Side-chain changes in a nanobody against a bacterial DUF433 protein

Target, a DUF433 domain-containing protein: MERTKVKQRHPLIVKRRDICGGRPTIAGTRIKVSQIVLEYEHLGWTPDEIVRAHPHLTLSQIHAALAYYYDHPEEINEEMRESEELVESLKGEYAKRPTAEAV

Starting nanobody (VHH): QVQLVESGGGLVQAGGSLRLSCAASGSISRFALVGWYRQAPGKQRELVAAIIIGILTIYADSVKGRFTLSRDNAKNTVYLQMNSLKPEDTAVYYCNVYGPYEYWGQGTQVTVSS

The site spanned helical surface around the target's L38, E49 and R52, a later helical stretch from V87 to A95, and loops carrying W45 and R97. Much of it was greasy, with charged groups nearby. Numbering is sequential along each chain and follows no antibody scheme.

All structures and binding outcomes here were computed, and none came from an experiment. Each step placed one or two mutations in the template, meaning the best nanobody so far, and was judged against it.

Step 1 made I53M in CDR2, and the variant was predicted to bind better. Isoleucine had rested against the target's L38 and L90. Methionine kept both and also reached E39 and L43, probably because its longer, unbranched chain could follow more of this mostly hydrophobic surface. The nanobody's I52 and I58 also picked up the target's Y94 and A95, respectively. M53 entered the template.

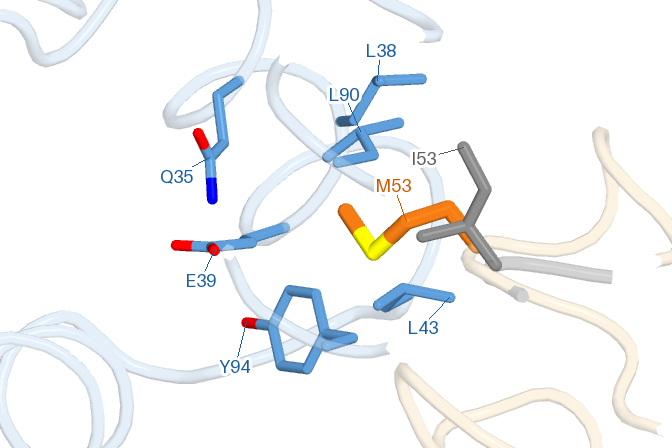
I53M near the target's L38, E39, L43 and L90, with the old side chain in gray, the new one in orange and target residues in blue. Throughout, dashed lines are the polar contacts of just the one model drawn; only those that persist from model to model count as bonds in the text.

Step 2, Y101N in CDR3, underperformed in silico. The tyrosine had lain against the target's E49 and R52, whereas the short asparagine held no lasting contact. Next door, the nanobody's P100 lost its contact with E49 and its backbone hydrogen bond to R52, suggesting that the ring also helped seat the loop. Tyrosine stayed.

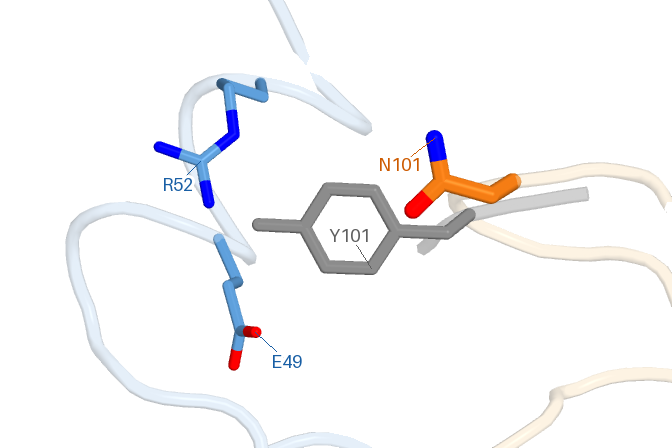
Y101N beside the target's E49 and R52.

Step 3 combined Y101E with E102Q, and the predicted effect was strongly negative. The new glutamate formed a salt bridge with the target's R52, but the ring's contacts and the backbone bond from the nanobody's P100 to R52 were gone. At 102, a salt bridge to the target's R97 became a hydrogen bond from a neutral amide. Either change could have been costly, and neither was kept.

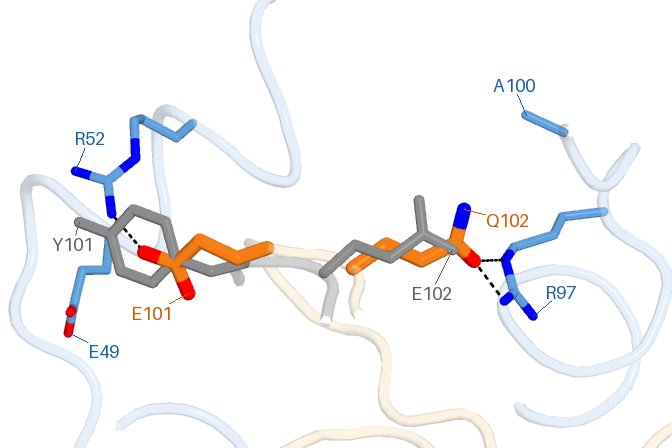
Y101E and E102Q with the target's E49, R52 and R97.

In step 4, R30F in CDR1 and I58V in CDR2 together were predicted to boost binding. Arginine had made a salt bridge with the target's E49 and a backbone hydrogen bond to W45. Phenylalanine preserved the backbone bond and laid its ring against both residues, plausibly a good trade because an exposed salt bridge competes with water. Position 58 switched from the target's A95 to K91, and the nanobody's M53 gained the target's Y94. The credit could not be divided, and both mutations were carried forward.

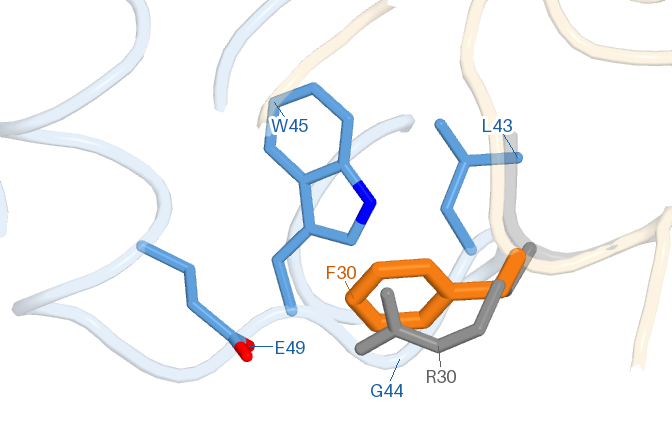
R30F next to the target's W45 and E49.

Step 5 tried F30V, which was far inferior by the score. The backbone bond to the target's W45 survived, but the side-chain contacts with W45 and E49 did not. Being hydrophobic was apparently not enough here, since valine lacked the reach and flat face of the ring. The template kept F30.

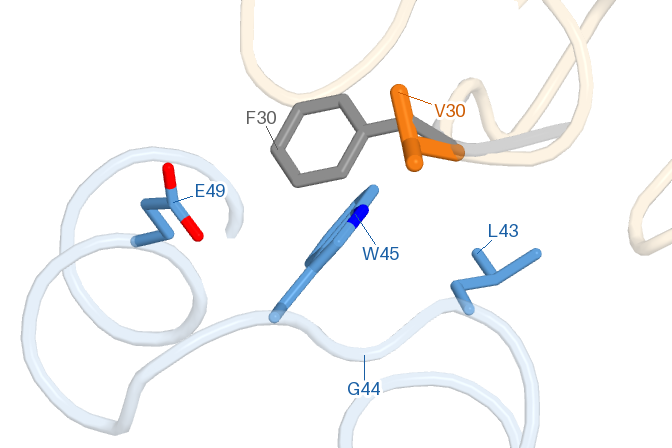
F30V with the target's L43, G44, W45 and E49.

Step 6 paired L33F in CDR1 with Y98W in CDR3 and was predicted to bind much worse. Leucine had sat against the target's Y94, while phenylalanine only grazed Y94 and A95. Tryptophan at 98 retained Y94 but lost the target's R97. In the framework, Y37 traded the target's T99 for R97, and L47 lost the target's A95. Two larger residues may have crowded this region, though neither was tested alone. Both were dropped.

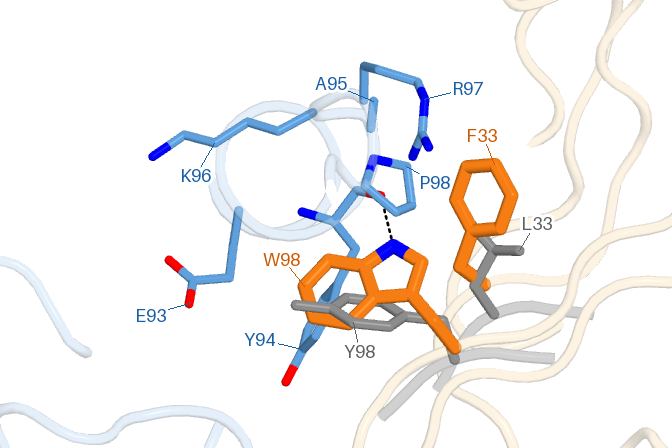
L33F and Y98W around the target's Y94, A95 and R97.

With F30E in step 7, predicted binding fell sharply. The modelled complex was too uncertain for its contacts to be read. One plausible reason was that glutamate removed the ring from the target's W45 while bringing a negative charge close to E49. The template did not change.

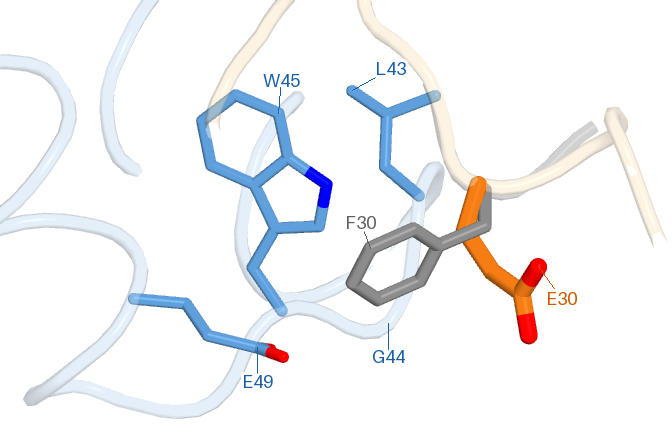
F30E near the target's W45 and E49.

Step 8, Y98Q with Y101D, was inferior by the score. Glutamine only brushed the target's Y94, where tyrosine had engaged both Y94 and R97. Aspartate made a salt bridge with the target's R52 but gave up the ring contacts and a hydrogen bond that Y101 had been making to E49. The nanobody's Y37 also lost its hydrogen bond to R97. New contacts from CDR1 and CDR2 apparently did not compensate, and both tyrosines were retained.

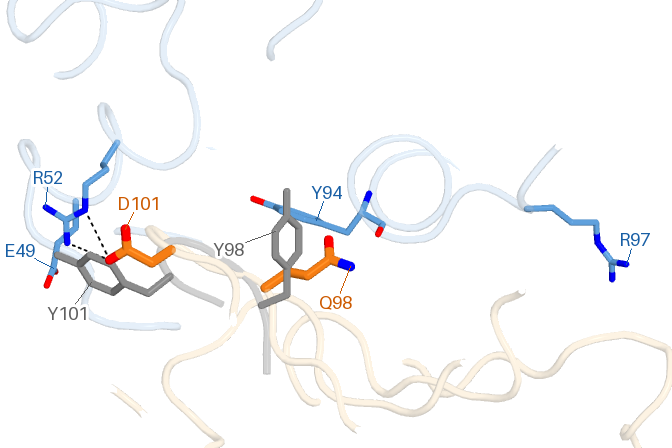
Y98Q and Y101D with the target's Y94, R97, E49 and R52.

The M53N mutation of step 9 was predicted to diminish binding greatly. In this template methionine touched the target's E39, L43, L90 and Y94, while asparagine met only L38 and L90. Besides shortening the side chain, this put an amide between leucines that could offer it no side-chain hydrogen bonds, a likely penalty. M53 remained.

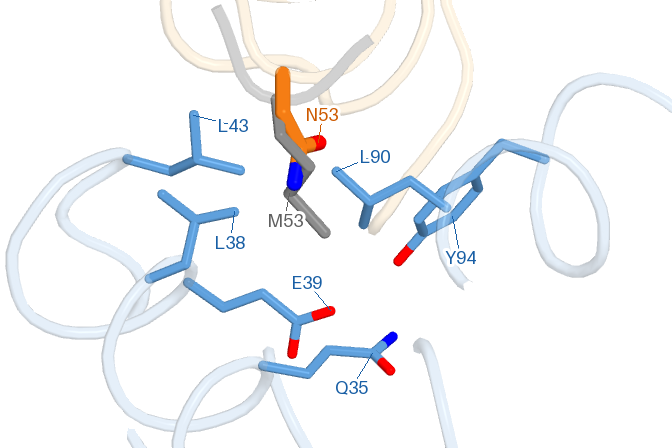
M53N among the target's L38, E39, L43, L90 and Y94.

Step 10 introduced F30R and Y101R, and the pair underperformed in silico. R30 restored the salt bridge with the target's E49 and added a hydrogen bond to the backbone of G44, but lacked the ring's fit against W45. R101 made only marginal contact with the target's R52, a like charge, and the nanobody's P100 lost its backbone bond to that residue. The new polar contacts did not seem to replace two aromatic rings, and the variant was set aside.

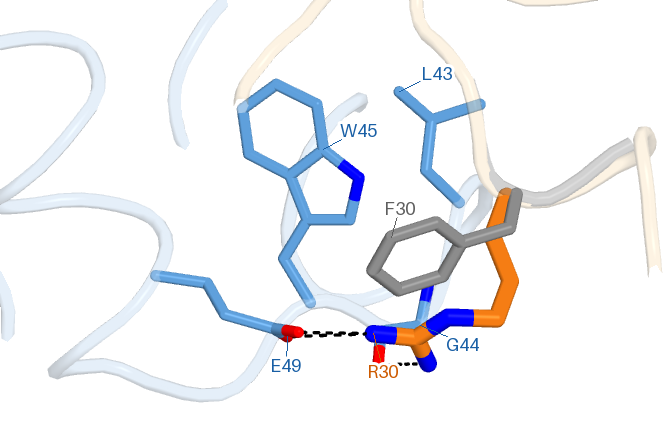
F30R beside the target's G44, W45 and E49.

For step 11, I52P in CDR2, the predicted effect was heavily negative. Isoleucine had been nestled against the target's Y94 and A95, and the variant gave no dependable binding geometry. Proline restricts the backbone and lacks an amide hydrogen, so it may have distorted the loop that also carried M53. Isoleucine was kept.

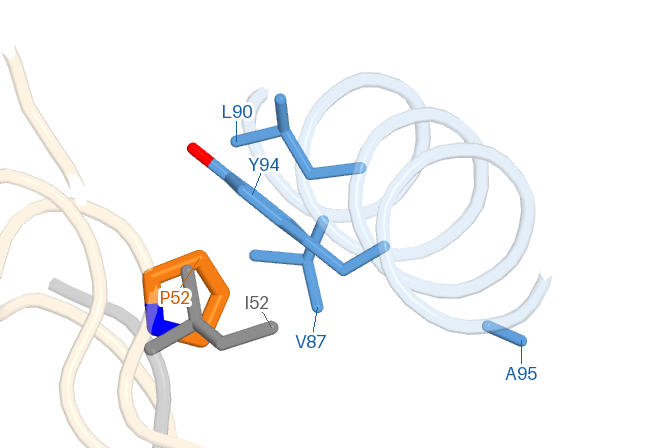
I52P with the target's L90, Y94 and A95.

Step 12 joined F30R to M53G and was predicted to bind worse. Arginine again exchanged ring contacts for a salt bridge with the target's E49. Glycine left only faint contact with the target's L38, L43 and L90, and the nanobody's I52 moved from the target's Y94 to L90. The drop was milder than for M53N alone, which the contacts did not explain. Perhaps an empty space cost less than a misplaced amide. Neither mutation was adopted.

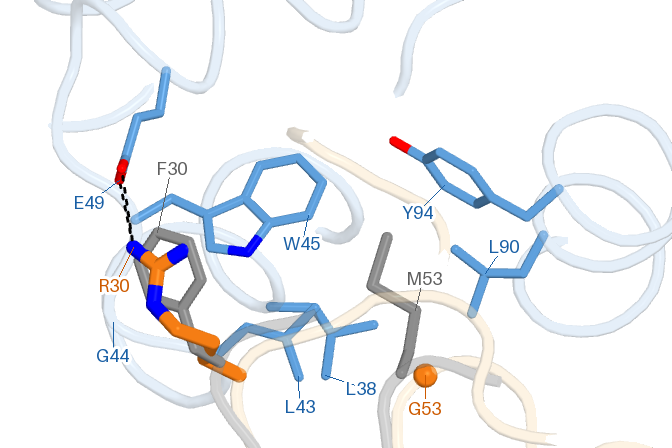
F30R and M53G with the target's W45, E49, L38, L43 and L90.

In step 13, N96H and G99S in CDR3 underperformed by a wide margin in silico. Asparagine had hydrogen-bonded to the target's R97, and glycine had lain just within reach of W45. The variant could not be placed reliably. Histidine may have fitted poorly, or the loop may have needed glycine's flexibility, but the pair could not separate these ideas. The template stood.

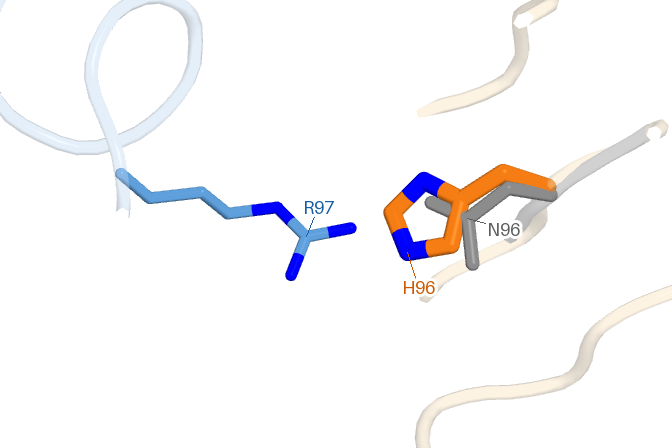
N96H near the target's R97, with the variant overlaid on the template's pose.

Step 14 tested Y98V, which was predicted to bind far worse. Valine still touched the target's Y94 but no longer R97, and the nanobody shifted on the target. Its Y37 lost the target's T99, while its L47 and I52 lost the target's A95. Tyrosine's shape therefore seemed to help position the wider interface, consistent with the loss of R97 contact under tryptophan and glutamine too. Y98 stayed.

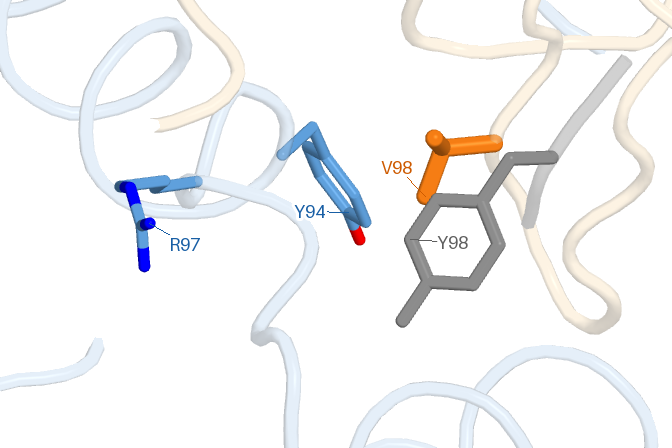
Y98V beside the target's Y94 and R97.

Step 15, I55V in CDR2 together with Y101K, was much inferior by the score and yielded no trustworthy model of the complex. I55 had only skimmed the target's L38 and L90, so shortening it had little obvious contact to remove. Lysine replaced the ring at 101 with a positive charge near the target's R52, making it the likelier cause, though this was not isolated. Both were discarded.

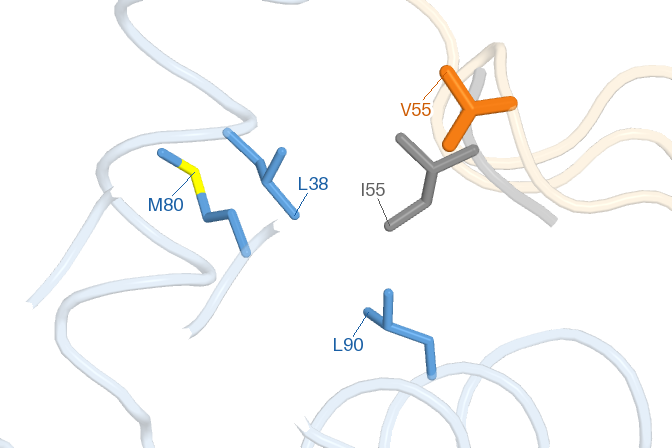
I55V near the target's L38 and L90, with the variant superimposed on the template's pose.

Step 16 made I55F, which outperformed the template in silico. Where isoleucine had made glancing contact with the target's L38 and L90, phenylalanine settled against both. The larger ring probably filled spare room on the hydrophobic patch already used by the nanobody's M53. F55 was kept.

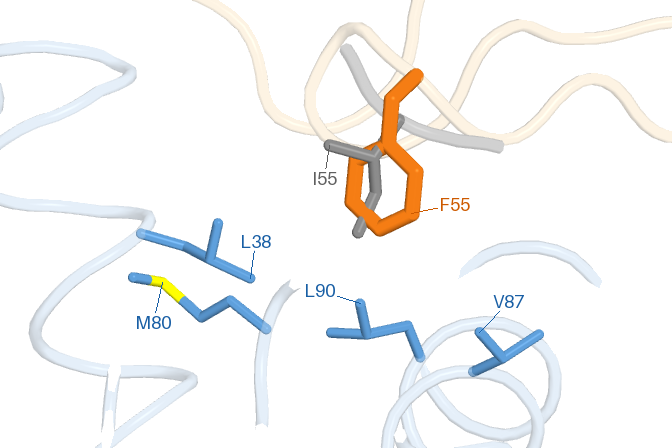
I55F with the target's L38, M80, V87 and L90.

The best design overall thus carried R30F, I53M, I55F and I58V. It was predicted to bind far better than the starting nanobody, with a confidently modelled interface.

Final nanobody: QVQLVESGGGLVQAGGSLRLSCAASGSISFFALVGWYRQAPGKQRELVAAIIMGFLTVYADSVKGRFTLSRDNAKNTVYLQMNSLKPEDTAVYYCNVYGPYEYWGQGTQVTVSS

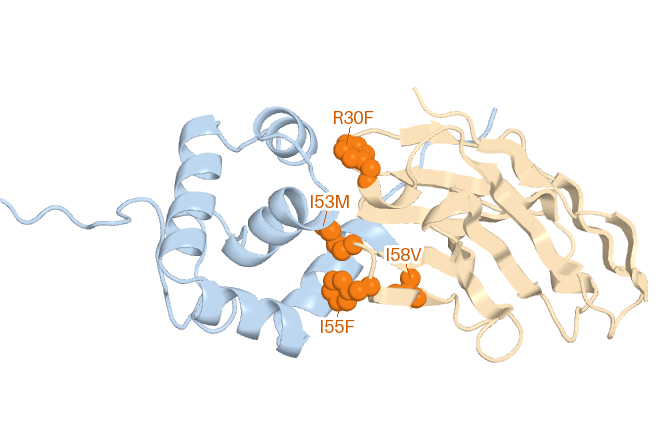
The whole final complex, with the target in pale blue, the nanobody in pale orange and side chains that differ from the start as orange spheres.

For this target, the predictions favored generous hydrophobic side chains in CDR2: methionine at 53 reaching across the target's L38, E39, L43, L90 and Y94, phenylalanine at 55 against L38 and L90, and isoleucine at 52 against Y94 and A95. They also favored aromatic rings elsewhere, with phenylalanine at 30 on the target's W45 and E49, tyrosine at 98 on Y94 and R97, and tyrosine at 101 on E49 and R52. The nanobody's N96 and E102 supplied polar partners for the target's R97, although they, like L33 and V58, were only ever changed in pairs.

The predictions argued against valine or glutamate at 30, proline at 52, asparagine at 53, and shrinking the tyrosines at 98 and 101. Enlarging 33 and 98 together also fared poorly. Nearby target charges were an unreliable guide, since every variant that traded a ring for a salt bridge was predicted to bind worse than its template.